The target is an acylphosphatase from Lactobacillales, a small enzyme that hydrolyses acyl phosphates; the sequence used may be just one domain of the protein. The site is a helical surface together with neighbouring loops and the N-terminus, and the binder is an antibody Fv. All structures and outcomes described here are model predictions, and none comes from an experiment.

Target sequence: MKHLSINVDGLVQGVGFRYSTLQVAVELGVTGTVRNELDGSVSIEAEAPQKELYIFLNRVKSSPSPFGKVRKLDYTFSDDLQHYKKFTVIG

Starting Fv: VH: QVQLQQSGAELMKPGASVKISCKATGYTAKNYSIEWVKQRPGHGLEWIGEIIPVIDLIHYNEKFKGKATFTADKSSNTAYMQLSSLTSEDSAVYYCARAIIGGGLYPLYWGQGTSVTVSS VL: DIKMTQSPSSMYASLGERVTITCKASQDISYLLNWFQQKPGKSPKTLIYRADRLMDGVPSRFSGSGSGQDYSLTISSLEYEDMGIYYCLQYEDLPNTFGSGTKLEIK

In silico complex, binder last:
Amino acid sequence: MKHLSINVDGLVQGVGFRYSTLQVAVELGVTGTVRNELDGSVSIEAEAPQKELYIFLNRVKSSPSPFGKVRKLDYTFSDDLQHYKKFTVIG
Amino acid sequence: QVQLQQSGAELMKPGASVKISCKATGYTAKNYSIEWVKQRPGHGLEWIGEIIPVIDLIHYNEKFKGKATFTADKSSNTAYMQLSSLTSEDSAVYYCARAIIGGGLYPLYWGQGTSVTVSS
Amino acid sequence: DIKMTQSPSSMYASLGERVTITCKASQDISYLLNWFQQKPGKSPKTLIYRADRLMDGVPSRFSGSGSGQDYSLTISSLEYEDMGIYYCLQYEDLPNTFGSGTKLEIK
Repeated sequence: MKHLSINVDGLVQGVGFRYSTLQVAVELGVTGTVRNELDGSVSIEAEAPQKELYIFLNRVKSSPSPFGKVRKLDYTFSDDLQHYKKFTVIG
Repeated sequence: QVQLQQSGAELMKPGASVKISCKATGYTAKNYSIEWVKQRPGHGLEWIGEIIPVIDLIHYNEKFKGKATFTADKSSNTAYMQLSSLTSEDSAVYYCARAIIGGGLYPLYWGQGTSVTVSS
Repeated sequence: DIKMTQSPSSMYASLGERVTITCKASQDISYLLNWFQQKPGKSPKTLIYRADRLMDGVPSRFSGSGSGQDYSLTISSLEYEDMGIYYCLQYEDLPNTFGSGTKLEIK
């Protein structure tokens, strides 16, 4: 189990990005959170086995919403788990 | 059922390269990895590395970096491993195995193995 | 690298006997472990995935258990066809690593 933090810049708010991200997370069995930030970015916290997280990251980078566009993506892996029970849209 | 068919046995000279194929037939999942494994008598099973074709991601065991090279042809559901600069230590049975990825549930389906013998 | 310590390295058992094989990881692997059987001259066959999930077509006499660093494969009543070598594999972290194997022979 790994923890993955992602911050996404681009056309990512108001385009169904968070809810499309939730659908991808459920498909892969990824737990965590997604939220809009005040600066127009989206922040994601994700926990799963390593292979699932690589696929999840790739899907986010390519925008899970057909109406979104990712211009910049920053991410960090860690072993410091929060132990999320499900994937939740929180803001 | 998923079946993995590997290419046939190879008798090779030292210093040569060999390319082993691994073709998947039957039902195929979108999210999968191909794992490559080495087995020498008395050495058990050794993980060489993996390829995740949907995202073009490759991981090598550091021990095999520079020895093994992975490629995949998604249209034919075939993965390849090339072994370079062969020595007698490369004489082994090589397996491919396919893992379906999701929820940490990695059922592995194994190929039949490919014997590589490096002559002196 | 996560070291997998598999025990025993070999064993003899009688038909109908309960058999337990163990793997200990050098760190917590969060159930991310598979068990394989390899019969003489054959490729490995997956028995158990994610520590305790039985692969389709594998007899119910096989079961997996464990958590954290400690995992076990159990055969509730040994049958002749169960002879072979058993391996575990952790997939929590790269490189993925196998246990050294347990050779199961029937007396």

Numbering runs sequentially along each chain and follows no antibody scheme. Binder residues are marked VH or VL, and unmarked residues belong to the target. At the start, CDR-H2 lies against Tyr54, Ile55 and Asn58, CDR-H3 meets Leu28, Lys51 and Glu52, and VL reaches Met1, Lys2 and Pro49. Each candidate is made from, and compared with, the best design so far, called the template.

The first candidate carries VH I55A in CDR-H2, where the isoleucine packs against the target's Tyr54, Ile55 and Asn58. It is a poorer predicted binder. Alanine still touches the latter two and gains a backbone hydrogen bond to Asn58, but it no longer reaches Tyr54, and a salt bridge between VL Asp93 and Lys2 also disappears. A methyl group is probably too small to cover this patch.

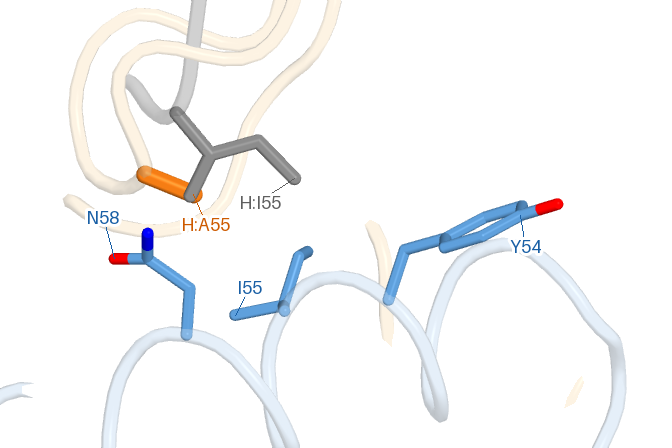
VH I55A beside the target's Tyr54, Ile55 and Asn58, with the old side chain in gray, the new one in orange and target residues in blue. These views use one predicted model apiece and draw its polar contacts as dashes; the text follows the consensus of the predictions, so the two can differ.

VL L94Y replaces a CDR-L3 leucine that only grazes Gln50. The calculation favors it, and it becomes the template. Tyrosine packs against Gln50, while VL Glu92 gains a backbone hydrogen bond to the same residue and VL Ser30 meets Met1. The longer, flat side chain seems to close a gap that leucine leaves open.

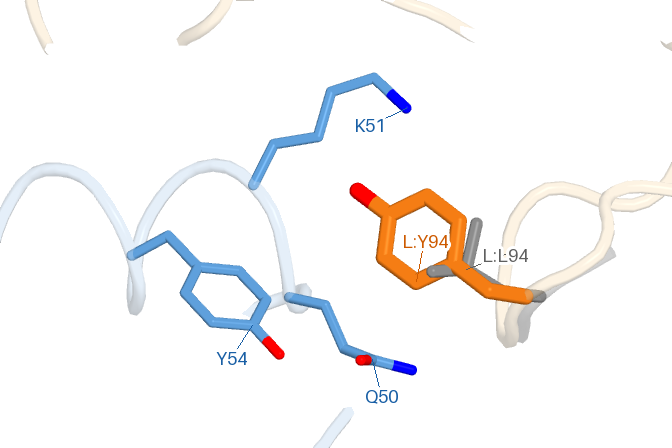
VL L94Y with Gln50, Lys51 and Tyr54.

VL Y94D puts a short acid in place of the ring resting on Gln50. This candidate scores below the template. Aspartate makes no lasting contact, and both VL Glu92 and VL Asp93 lose their hydrogen bonds to Gln50. It likely lacks the reach and surface to hold the loop there, and it adds a third consecutive negative charge.

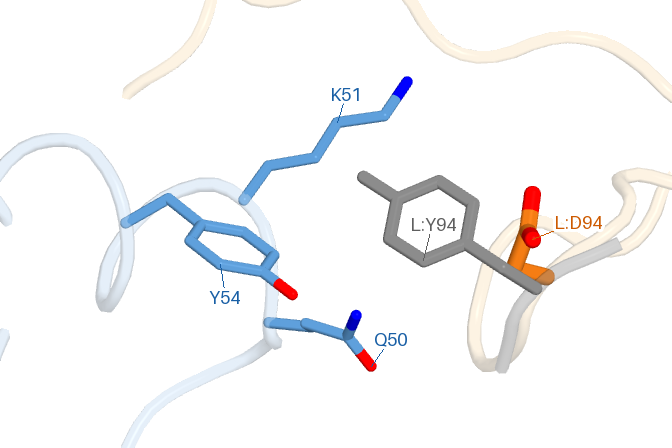
VL Y94D with Gln50, Lys51 and Tyr54.

VL E92M changes a CDR-L3 glutamate that hydrogen bonds to the Met1 backbone, pairs with Lys2 and bonds through its own backbone to Gln50, while lying near the like-charged Asp79. The modelled interface deteriorates sharply. Methionine merely packs against Met1. Relief from any repulsion by Asp79 apparently cannot make up for the lost polar bonds.

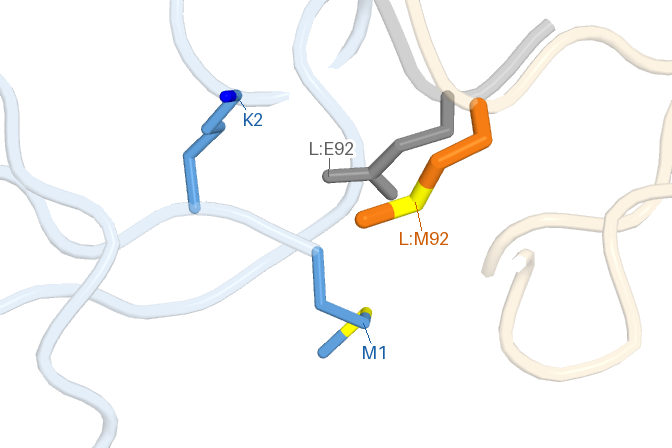
VL E92M with Met1 and Lys2.

VH I55L swaps the isoleucine on the target's Tyr54, Ile55 and Asn58 for its isomer. It is predicted to bind worse. Leucine touches the same residues and VH Ser33 gains a hydrogen bond to Lys51, but VH Ile52 loses contact with the target's Ile55. Taken with the alanine result, this suggests that both bulk and isoleucine's branching near the backbone matter.

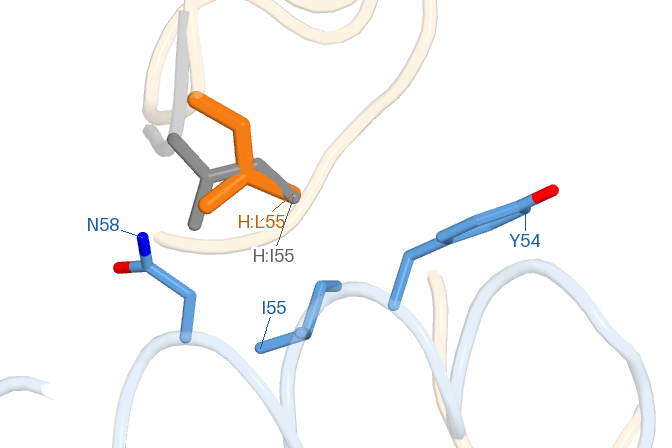
VH I55L with the target's Tyr54, Ile55 and Asn58.

VL E92W places a large aromatic where glutamate bonds to Met1, Lys2 and Gln50. The calculation strongly disfavors it. The model cannot place this Fv on the target with confidence, so there are no new contacts to interpret. As with methionine, removal of the carboxylate is a plausible cause, perhaps compounded by bulk.

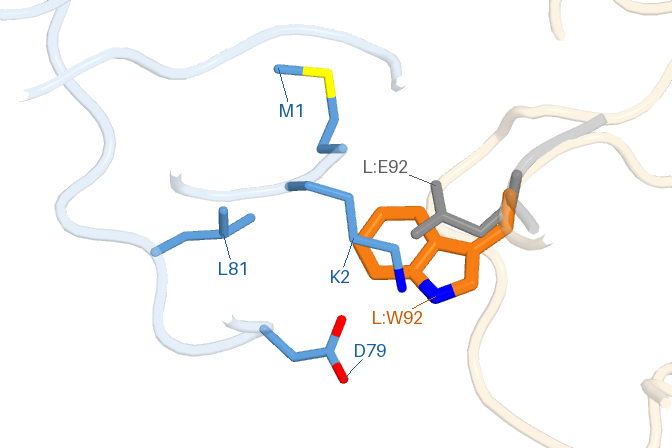
VL E92W laid onto the template's pose, with Met1, Lys2, Asp79 and Leu81.

VH I100T alters a CDR-H3 residue that has no persistent contact with the target. The candidate is a better predicted binder and takes over as the template, keeping VL L94Y. Threonine stays clear of the target too, so the contacts do not explain the gain. A smaller, more polar residue might influence how the loop sits.

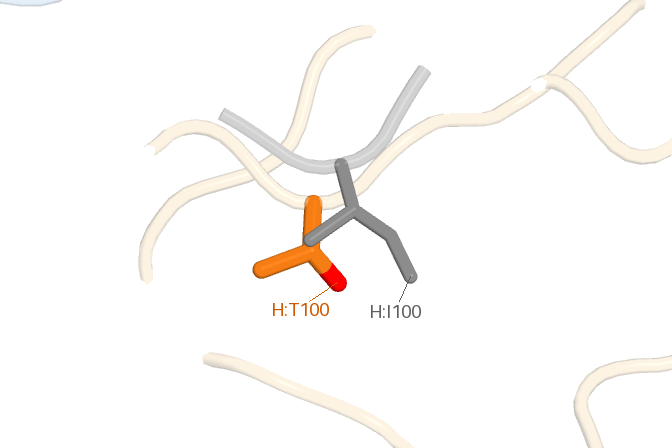
VH I100T, with no target residue close enough to be drawn.

VL Y94F removes just the hydroxyl from the tyrosine lying against Gln50. It scores below the template. Phenylalanine packs on Gln50 as well, and no lost bond accounts for the difference. Alongside leucine and aspartate, the result suggests that this position prefers a ring with a polar tip.

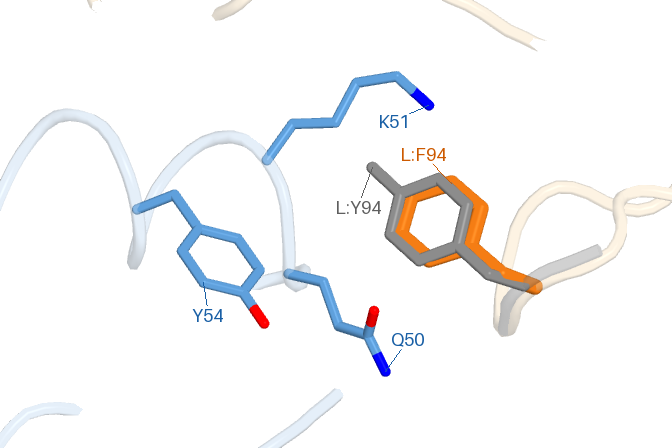
VL Y94F with Gln50, Lys51 and Tyr54.

VH G104Q adds a side chain to a CDR-H3 glycine whose backbone hydrogen bonds to Glu52. The edit is disfavored by the calculation. Glutamine keeps that bond and reaches Met1 and Pro49, but the neighbouring VH Gly103 loses its own bond to Glu52. Glycine allows backbone angles that other residues adopt poorly, so the extra packing may come at the expense of the loop's fit.

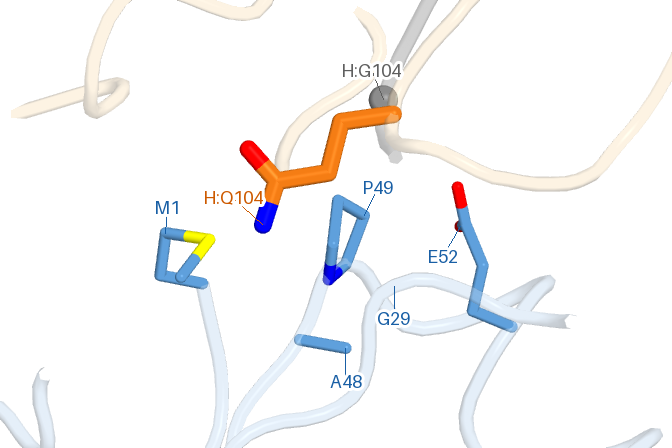
VH G104Q with Met1, Gly29, Ala48, Pro49 and Glu52.

VH V54W enlarges a CDR-H2 valine that lightly brushes the target's Ile55. It is a much poorer predicted binder. Tryptophan finds no stable contact, VH Ser33 comes away from Lys51, and VL Glu92 loses its backbone bond to Gln50. Losses in both chains suggest that the ring shifts the Fv without adding useful surface.

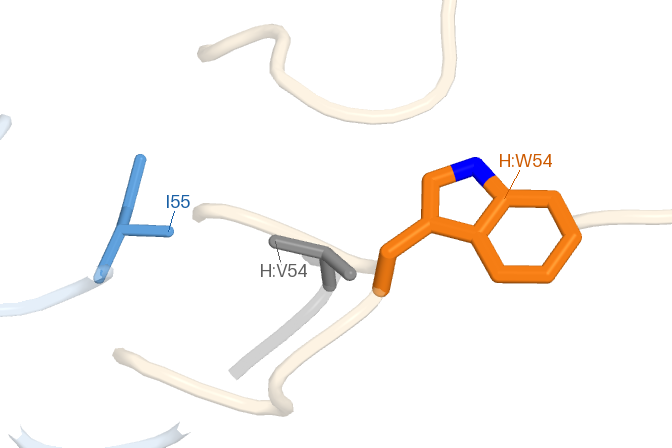
VH V54W with the target's Ile55.

VL S30Y replaces a CDR-L1 serine that touches Met1. The modelled interface improves, and the edit joins VL L94Y and VH I100T in the template. Tyrosine keeps the contact with Met1 and extends to Leu81. Its ring probably covers nonpolar surface that serine is too short to reach.

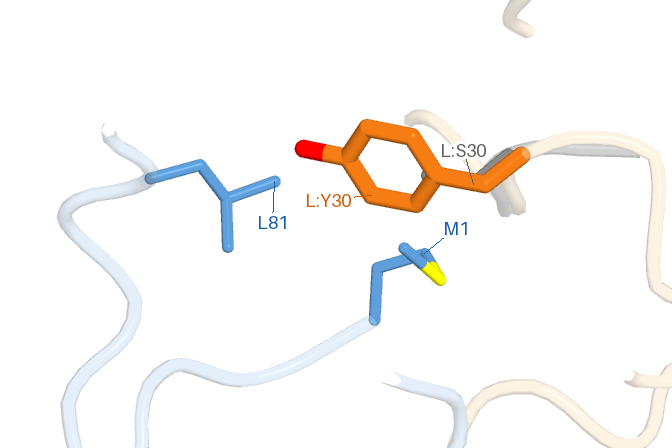
VL S30Y with Met1 and Leu81.

VL D93Y exchanges the CDR-L3 aspartate that forms a salt bridge with Lys2 and a hydrogen bond with Gln50. This candidate is predicted to bind far worse. Tyrosine makes neither bond and only skims Gln50. The position appears to depend on a compact acid serving both partners, a role a neutral ring cannot fill.

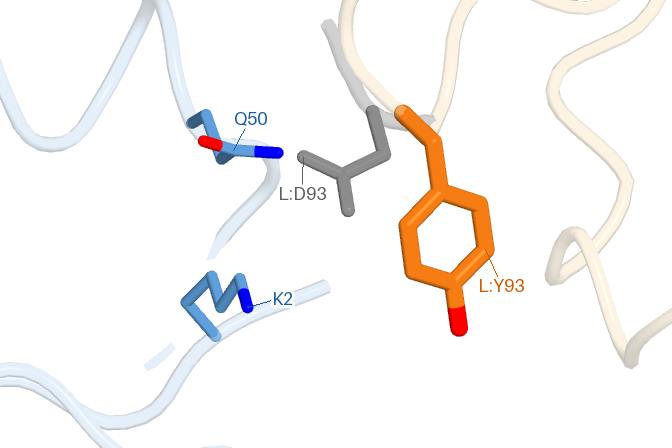
VL D93Y with Lys2 and Gln50.

VL E92W is tried on the current template, where the glutamate hydrogen bonds to the Met1 backbone and, through its own backbone, to Gln50. It scores far below the template. This time tryptophan packs against Met1 and Lys2, but both hydrogen bonds are gone, and a new one between VH Asn31 and Glu27 does not compensate. Since this template lacks the salt bridge from VL Glu92 to Lys2, the hydrogen bonds may be what methionine and tryptophan chiefly fail to replace.

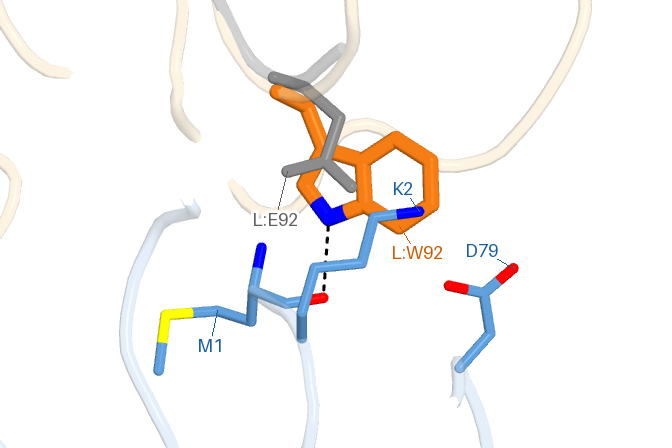
VL E92W with Met1, Lys2 and Asp79.

VL L32I moves the branch point of a CDR-L1 leucine that sits against Pro49. The modelled interface deteriorates. Isoleucine still meets Pro49, and VL Tyr94 gains a hydrogen bond to Lys51. However, VH Ser33 and VH Ile52 lose their packing on Lys51, and VH Tyr106 its hydrogen bond to Glu52. The altered shape seems to change how VH seats on the helix.

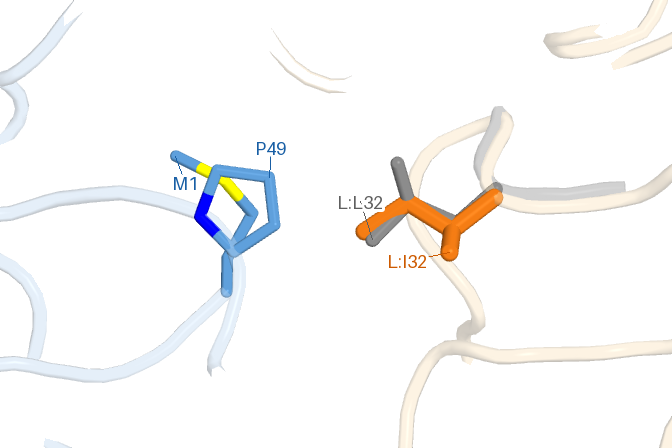
VL L32I with Met1 and Pro49.

VH Y106R substitutes a CDR-H3 tyrosine that packs against Lys51 and Glu52 and hydrogen bonds to the latter. The candidate is a poorer predicted binder. Arginine forms a salt bridge with Glu52 and still packs on Lys51, but brings its positive charge close to that lysine. VH Glu35 pairs with Lys51, while VH Ser33 loses touch with it. A neutral polar ring probably suits these adjacent opposite charges better than a side chain that attracts one and repels the other.

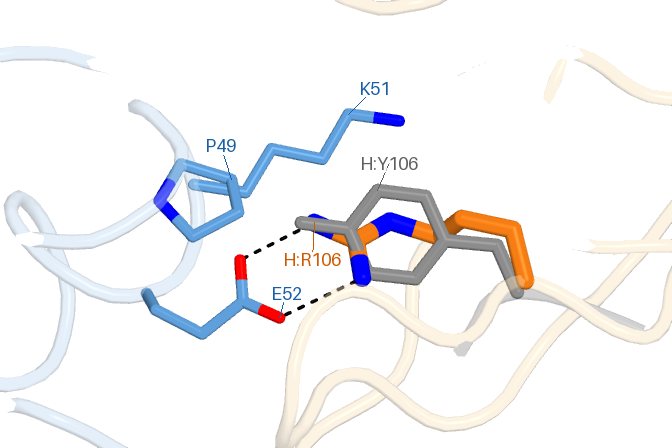
VH Y106R with Pro49, Lys51 and Glu52.

The best design overall carries VH I100T + VL S30Y + VL L94Y. It is predicted to bind far better than the starting Fv, and its interface is modelled with confidence.

Final Fv: VH: QVQLQQSGAELMKPGASVKISCKATGYTAKNYSIEWVKQRPGHGLEWIGEIIPVIDLIHYNEKFKGKATFTADKSSNTAYMQLSSLTSEDSAVYYCARATIGGGLYPLYWGQGTSVTVSS VL: DIKMTQSPSSMYASLGERVTITCKASQDIYYLLNWFQQKPGKSPKTLIYRADRLMDGVPSRFSGSGSGQDYSLTISSLEYEDMGIYYCLQYEDYPNTFGSGTKLEIK

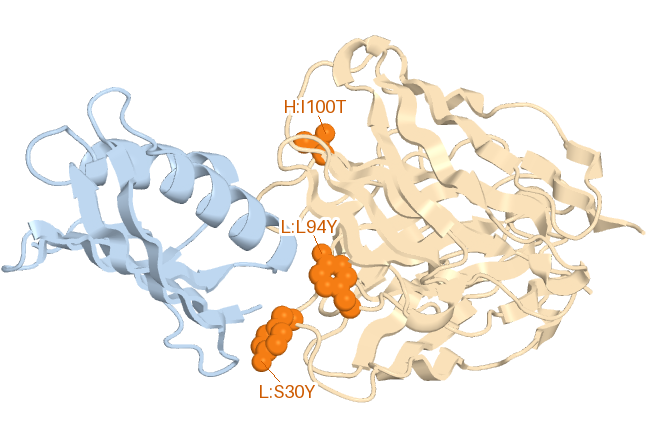
The whole final complex, with the target in pale blue, the binder in pale orange and the side chains that differ from the start as orange spheres.

On this target, the predictions favor a core built around Lys51 and Glu52. VH Glu50 supplies an acid for the lysine, the backbone of VH Gly102 to Gly104 bonds to the glutamate, and VH Ile101 and Tyr106 pack against both. The patch formed by Tyr54, Ile55 and Asn58 calls for a closely fitting hydrophobic side chain, with isoleucine preferred at VH 55, while Pro49 is better matched by leucine than isoleucine at VL 32. Near the N-terminus, the calculation favors the acids VL Glu92 and Asp93, which bond to Met1, Lys2 and Gln50. Tyrosine is favored on either side of them, at VL 94 against Gln50 and at VL 30 against Met1 and Leu81. Threonine is preferred to isoleucine at VH 100, for reasons that remain unclear.

The predictions argue most strongly against trading either CDR-L3 acid for a hydrophobic or aromatic residue, and against tryptophan at VH 54. They also disfavor glutamine in place of VH Gly104 and a positive charge at VH 106. Added bulk pays off in these models where it gains contact while leaving the existing hydrogen bonds intact.